Interviewer: What surface of the target does this binder cover?

Designer: The target is phospholipase A2 from the marmot and ground squirrel tribe, Marmotini. A 63-residue minibinder lays two helices across a leucine-rich surface that also carries arginines. All structures and binding effects here are computed, not measured in a laboratory.

Interviewer: The target sequence is: MRLVLLCGLLVAAGLTPAQGGLLNLNKMVRQVTKKIPLLNYWPYGCHCGLGGRGQPKDATDWCCQKHDCCYKHLRTYQCRPKRDHYNYTFSQGDVQCPHRGSWCEQQLCACDKEVAFCLKRNLDSHNKLLRFYRRSRCQDPTPSC

The starting binder is: QKKNKKLTKEEREKRKEEIMLELWELLKELLDYLEENGFSEEEIEVAEDKALLLYEAVDEALQ

Structure prediction before any mutation:
């Protein structure tokens, strides 16, 4: 029964508007880390995924805190990090962001490239116990950007 | 200002988090099943993209 309900919800989700920027980030992180991000990073620690507050728990969580700051900066230029779409190339283990397109598209790709490689660099310390970390444990002061 | 409370802000946030955790666990079960039962990487990537969109839509709706 639960699986049937999940399948029904996934079909319904296929009918929702696409959010190109979110799918770009997810695909890039999947390609660079070779991990399924929904299972490993969204959410993780205090800053990866659903909202961010508190002291980052480890190096992986710091990658996400910096990425949150990168998106926050872009929003001040009216970019839409979850909705703006960009194209990029992944080859030979590297990401090539576009040289053309809007400024927002180029900067969004740069933000996502930085976090994807930051997460890869810190795979050795990735802690599965920090997946879906409860926000009640994120009460320490939040670092500024 | 609302003086009548059903739940505090902390209680509402916790309930939203519990819903998101249940959803995440269901999505994990699906993706684990696909990996364990010989689906191609391409098929799993499509399933994860749809799962992510659902996850984010529910999160957004609960805000």
């Amino acid at each position: 029964m639960r699986l049937v309900l999940l399948c029904g919800l996934l079909v319904a989700a296929g009918l929702t508007p696409a959010q190109g920027g979110l799918l770009n980030l997810n695909k890039m992180v999947r390609q660079v880390t070779k991990k399924i991000p929904l299972l490993n990073y969204w959410p993780y620690g205090c800053h990866c995924g659903l909202g961010g507050r508190g002291q980052p728990k480890d190096a992986t969580d710091w990658c996400c805190q910096k990425h949150d700051c990168c998106y926050k900066h872009l929003r001040t230029y009216q970019c839409r990090p979850k909705r703006d779409h960009y194209n990029y190339t992944f080859s030979q283990g590297d990401v090539q962001c576009p040289h053309r397109g809007s400024w927002c598209e180029q900067q969004l790709c740069a933000c996502d490239k930085e976090v994807a490689f930051c997460l890869k660099r810190n795979l050795d310390s990735h802690n599965k116990l920090l997946r879906f970390y409860r926000r009640s444990r994120c009460q320490d002061p939040t670092p500024s950007c | 200002q609302k003086k009548n409370k059903k739940l505090t802000k902390e209680e509402r946030e916790k309930r939203k988090e519990e819903i998101m955790l249940e959803l995440w666990e269901l999505l994990k079960e699906l993706l684990d099943y696909l990996e364990e039962n010989g689906f191609s990487e391409e098929e799993i990537e499509v399933a994860e993209d749809k799962a992510l969109l659902l996850y984010e839509a529910v999160d957004e709706a609960l805000q």

Is the binder mutation Tyr55→Phe expected to enhance or reduce affinity?

Designer: It's expected to enhance it. On helix 2, the ring keeps its contacts with target Leu38 and Leu50 and adds Pro43. Dropping the hydroxyl probably suits these nonpolar neighbours. This mutant becomes the current lead.

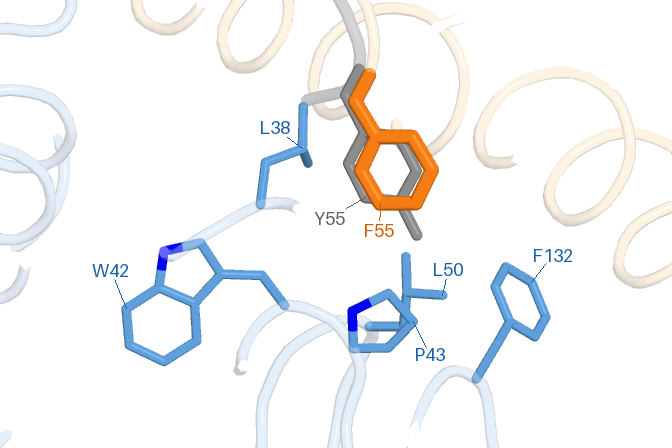
Binder Tyr55→Phe, with the old side chain gray, the new one orange, and target residues including Leu38, Pro43 and Leu50 blue. These views use one predicted model apiece and draw its polar contacts as dashes; the description keeps to bonds found in a majority of the models.

Interviewer: Does adding Glu35→Lys, Asp49→Asn and Phe55→Ile reduce binding?

Designer: Yes, predicted binding falls. Binder Asn49 loses the salt bridge to target Arg30, and Ile55 only grazes target Leu38 and Leu50, leaving Pro43. Binder Lys35 rests against target Ile36. The lost charge or the lost ring could be responsible, but neither is isolated. The current lead stays.

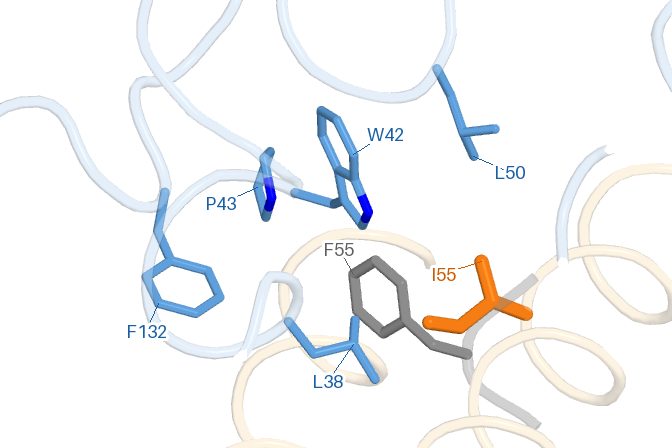
Binder Phe55→Ile with target Leu38, Pro43 and Leu50.

Interviewer: What's the binding outcome of Leu21→Trp, Leu30→Val and Leu53→Thr?

Designer: A large predicted reduction. In the current lead, these leucines meet target Phe132, Leu6 and Leu23, respectively. The mutant can't be placed reliably on the target, so there are no new contacts to explain the loss.

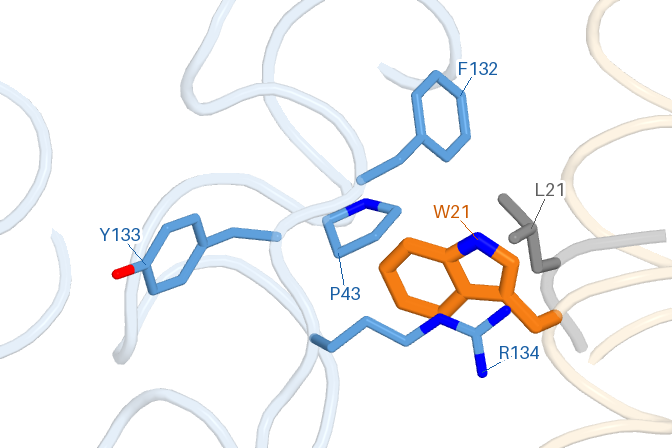
Binder Leu21→Trp with target Pro43, Phe132, Tyr133 and Arg134.

Interviewer: Assume Glu22→Lys and Glu48→Asp are introduced. Is binding predicted to drop?

Designer: No, it's predicted to rise. On helix 2, Asp48 keeps the salt bridge to target Arg30 and the hydrogen bonds to Asn26 and the Leu38 backbone, though it stops packing against Leu38. Binder Phe55 also leaves that leucine, while binder Trp24 gains packing against it and target Pro43. Position 22, on helix 1, has no lasting contact before or after. The shorter acid may let the interface settle better, but the credit belongs to the pair, and both join the current lead.

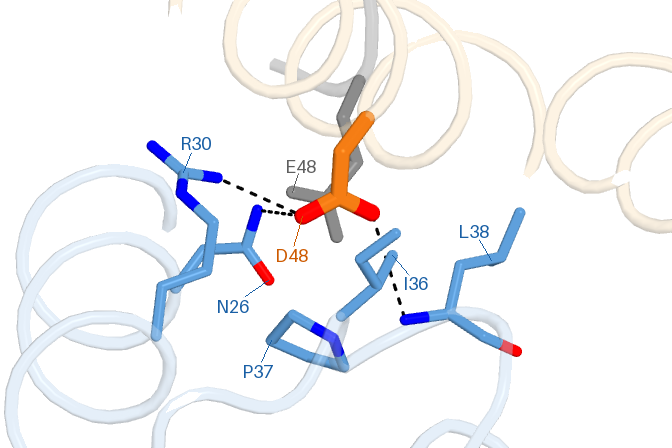
Binder Glu48→Asp with target Asn26, Arg30, Ile36 and Leu38.

Interviewer: Is Trp24→Ser expected to enhance or reduce affinity?

Designer: It's expected to reduce it sharply. From helix 1, the tryptophan lies against target Leu38, Pro43, Arg131 and Phe132 and hydrogen-bonds to the Leu38 backbone. Serine retains only Phe132, and binder Glu17 loses its salt bridge to target Arg134. The site appears to need the indole's broad face, and perhaps its hydrogen-bond donor too.

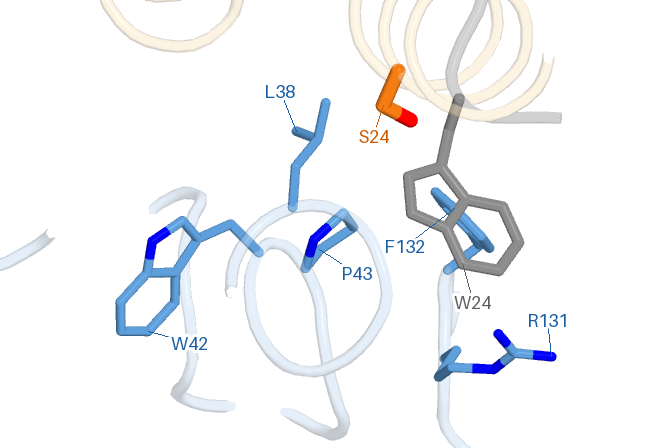
Binder Trp24→Ser with target Leu38, Pro43, Arg131 and Phe132.

Interviewer: Do Lys14→Glu, Glu18→Asp and Leu30→Glu reduce binding?

Designer: No, predicted binding holds. These helix 1 positions have little or no contact in the current lead. Now Glu14 makes a backbone hydrogen bond to target Arg134, Asp18 forms a salt bridge with that arginine, and Glu30 pairs with target Arg2. Such pairings may gain little because water competes for them. None is carried forward.

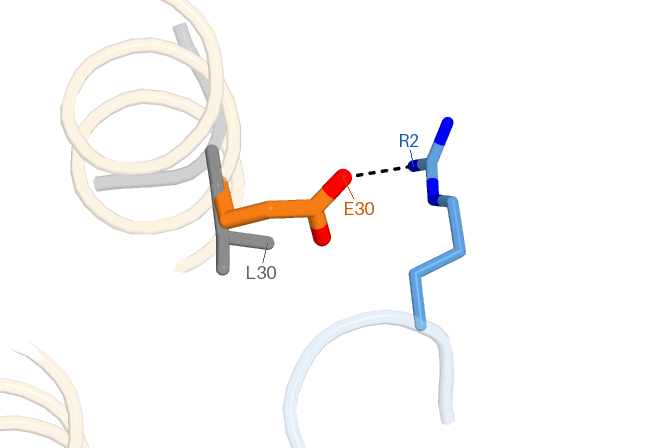
Binder Leu30→Glu with target Arg2.

Interviewer: What's the outcome of Lys14→Glu with Ile44→Val?

Designer: No meaningful shift in predicted binding. On helix 2, valine meets target Ile36 as isoleucine does, so the extra carbon seems dispensable. Binder Glu14 only brushes target Arg134. Binder Glu29 gains a salt bridge to target Arg2, and binder Leu30 reaches target Leu3 and Leu10, but the current lead stays.

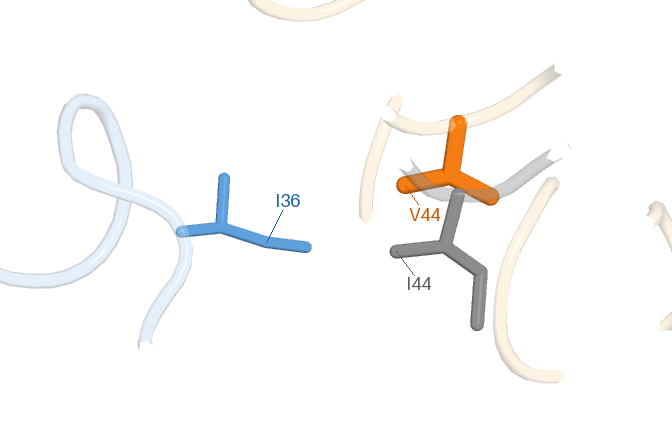
Binder Ile44→Val with target Ile36.

Interviewer: Suppose Leu21→Phe and Trp24→Ile are introduced. Is binding predicted to drop?

Designer: Yes, it's predicted to drop steeply. Binder Phe21 spreads beyond target Phe132 to Pro43, Leu50, Tyr133 and Arg134. But binder Ile24, while reaching target Leu50, loses Arg131 and Leu38, including the backbone hydrogen bond. Binder Glu17 again loses its salt bridge. Extra nonpolar contact nearby apparently doesn't replace the tryptophan.

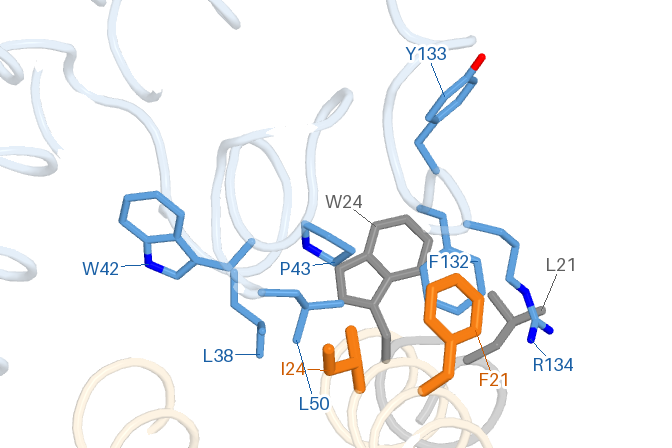
Binder Trp24→Ile and Leu21→Phe with target Leu38, Pro43, Leu50 and Phe132.

Interviewer: Is Leu30→Glu alone expected to enhance or reduce affinity?

Designer: It's expected to do neither. The leucine has no lasting contact in the current lead, whereas glutamate touches target Arg2 and Leu3 and hydrogen-bonds to the Leu3 backbone. Contacts at the tip of the target's chain may be too flexible to add much.

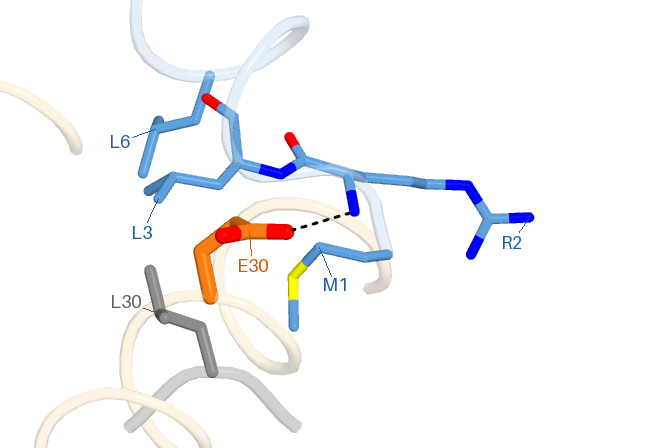
Binder Leu30→Glu with target Met1, Arg2, Leu3 and Leu6.

Interviewer: Does Glu45→Asp reduce binding?

Designer: No, modelled binding holds. This helix 2 residue stays against target Arg30 and adds a salt bridge and a backbone hydrogen bond to it. Binder Asp48 and Asp49 already pair with that arginine, so another acid may be redundant. The current lead is unchanged.

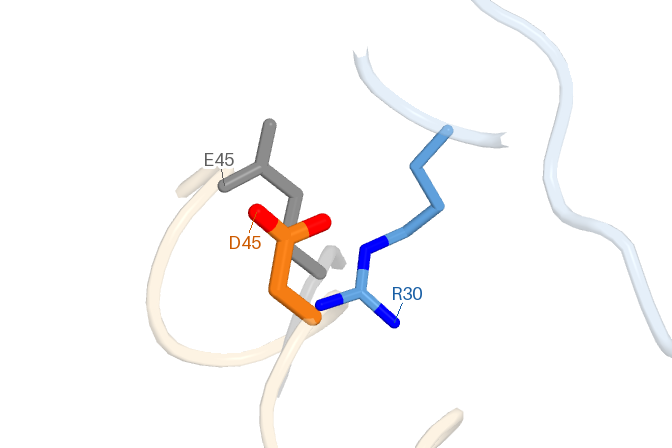
Binder Glu45→Asp with target Arg30.

Interviewer: What's the binding outcome of Ile44→Val by itself?

Designer: No meaningful shift is predicted. Either branched side chain reaches target Ile36, and the salt bridge that appears between binder Glu29 and target Arg2 brings no evident benefit.

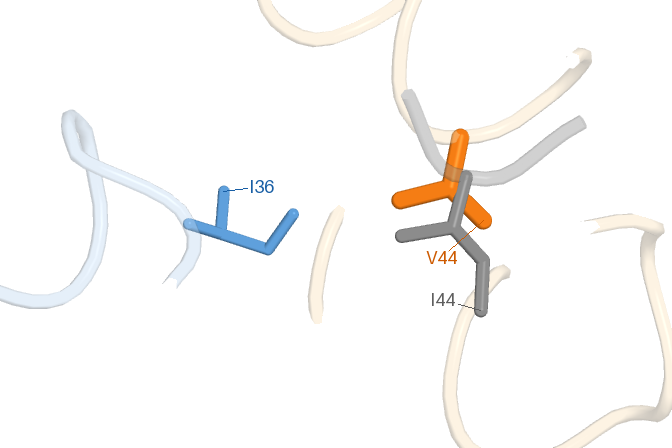
Binder Ile44→Val with target Ile36.

Interviewer: Assume Leu30→Glu, Glu45→Asp and Asp59→Tyr come together. Is binding predicted to drop?

Designer: No, it's predicted to stay level. Binder Glu30 finds no stable partner, Asp45 adds a salt bridge to target Arg30, and Tyr59 lies against target Leu50 as the aspartate does. Binder Glu60 newly pairs with target Lys82, while binder Asp48 loses its hydrogen bond to the target's Leu38 backbone. Gains and losses may cancel, and the current lead stays.

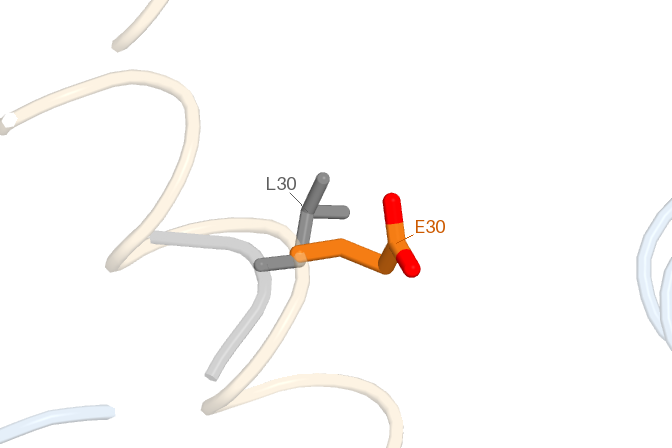
Binder Leu30→Glu, with no target residue near enough to be drawn.

Interviewer: Is Lys14→Glu with Glu45→Asp expected to enhance or reduce affinity?

Designer: Neither is expected. Binder Asp45 again adds its salt bridge and backbone hydrogen bond to target Arg30, and position 14 goes from no lasting contact to skimming target Arg134. This fits the idea that Arg30 is already well served.

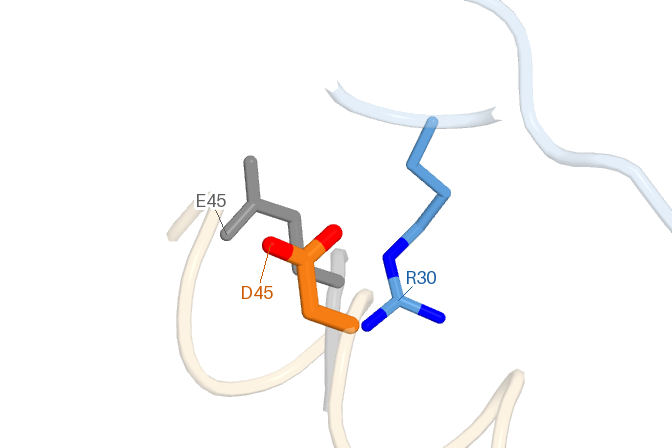
Binder Glu45→Asp with target Arg30.

Interviewer: Do Lys14→Glu, Leu30→Glu and Glu35→Ile reduce binding?

Designer: No, they increase predicted binding, and all three join the current lead. Binder Glu14 has no stable partner, and Glu30 only grazes target Arg2 and Leu3. On helix 1, Ile35 lightly touches target Ile36 and Leu39, where glutamate rests against Ile36. Binder Ala51 gains contact with target Leu38.

A nonpolar residue may suit position 35, and the other two mutations have appeared in mutants with no gain. But Ile35 isn't isolated, and these light contacts don't fully explain the result.

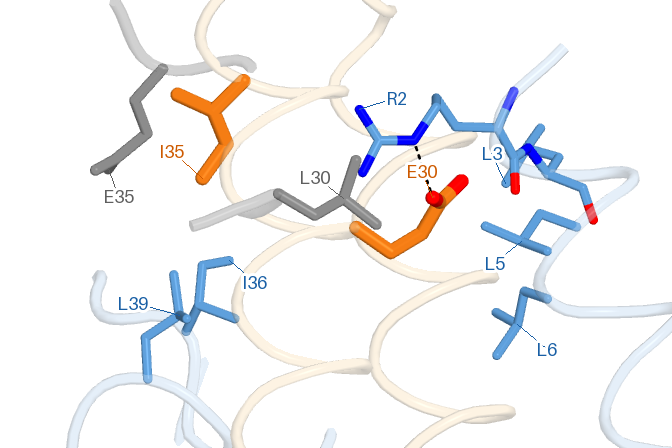
Binder Leu30→Glu and Glu35→Ile with target Arg2, Leu3, Ile36 and Leu39.

Interviewer: What's the outcome of Glu29→Asp, Phe55→Met and Glu56→Met?

Designer: No meaningful shift in predicted binding. Position 29 stays out of contact. Binder Met55 only skims target Leu38, Pro43 and Leu50, where the ring sits against the latter two. Binder Met56 keeps target Leu22 and trades the Lys82 salt bridge for contact with Gln19. New packing of binder Met20 on target Leu50 and binder Leu53 on target Gln19 may compensate. The current lead stays.

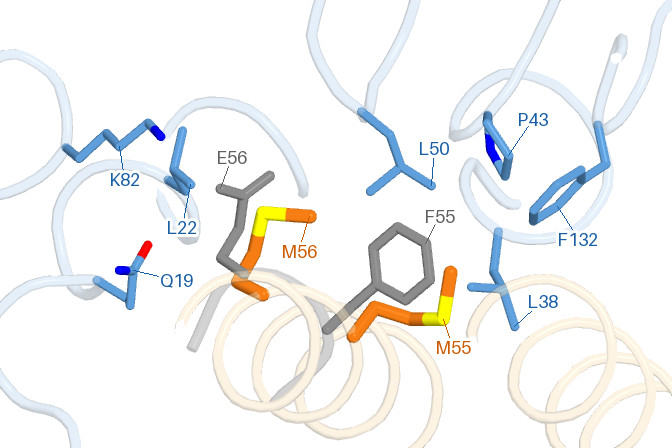
Binder Glu56→Met and Phe55→Met with target Gln19, Leu22, Pro43, Leu50 and Lys82.

Interviewer: Suppose Trp24→Gln, Leu27→Asp and Phe55→Met are introduced. Is binding predicted to drop?

Designer: Yes, it's predicted to drop a long way. Binder Gln24 keeps target Pro43 and Phe132 but loses Arg131, Leu38 and the backbone hydrogen bond. Binder Asp27 puts a charge against target Leu38, which the leucine only brushes, and Met55 trades target Pro43 and Leu50 for Leu38. Binder Glu17 loses its salt bridge too. Removing the tryptophan is a likely cause, given Trp24→Ser, though the others may contribute.

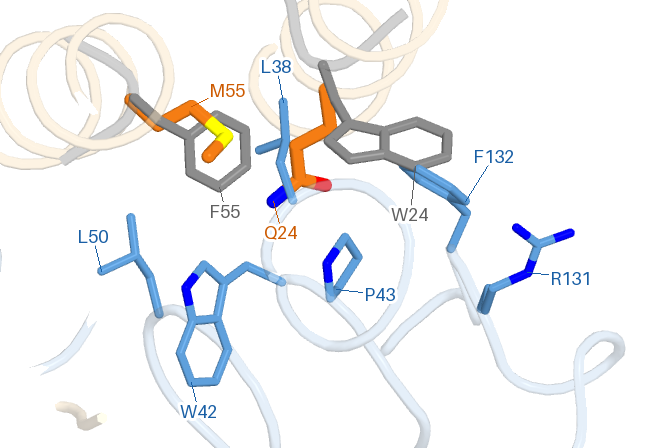
Binder Trp24→Gln and Phe55→Met with target Leu38, Pro43, Leu50, Arg131 and Phe132.

Interviewer: Which design comes out best overall?

Designer: The one carrying Lys14→Glu, Glu22→Lys, Leu30→Glu, Glu35→Ile, Glu48→Asp and Tyr55→Phe. It's predicted to bind far better than the starting design, and its interface is modelled with confidence.

Its sequence is: QKKNKKLTKEEREERKEEIMLKLWELLKEELDYLIENGFSEEEIEVADDKALLLFEAVDEALQ

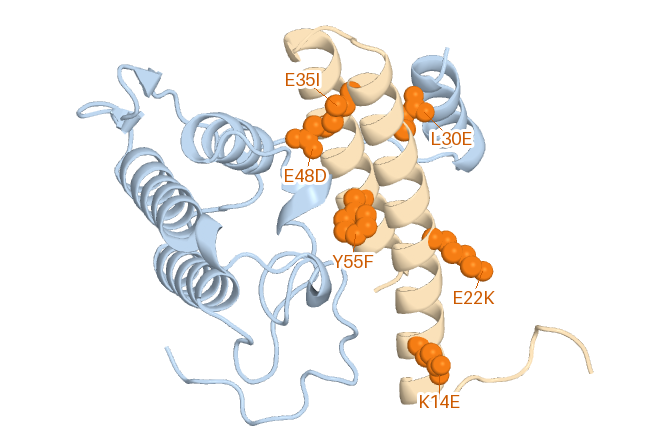
The whole final complex, with the target pale blue, the binder pale orange, and side chains that differ from the start as orange spheres.

Interviewer: So what does this target want from a binder?

Designer: The predictions favor tryptophan at binder position 24, covering target Leu38, Pro43, Arg131 and Phe132 and bonding to the Leu38 backbone. Nearby, binder Met20 and Leu21 lie against target Phe132, and binder Glu17 pairs with target Arg134. At binder position 55, phenylalanine is favored over tyrosine, with methionine tolerated in one combination.

They also favor short acids at binder positions 48 and 49, facing target Asn26 and Arg30, and possibly isoleucine at binder position 35, though that evidence comes from combined mutations. The best design keeps binder leucines 52 to 54 against target Leu22, Leu23 and Leu10.

Above all, the predictions argue against replacing Trp24. They also suggest caution with changing binder Leu21, Leu30 and Leu53 together, or combining Asn49 with Lys35 and Ile55. Extra salt bridges to target Arg2, Arg30 or Arg134 bring no predicted gain, so a new contact alone is a poor guide to a better design.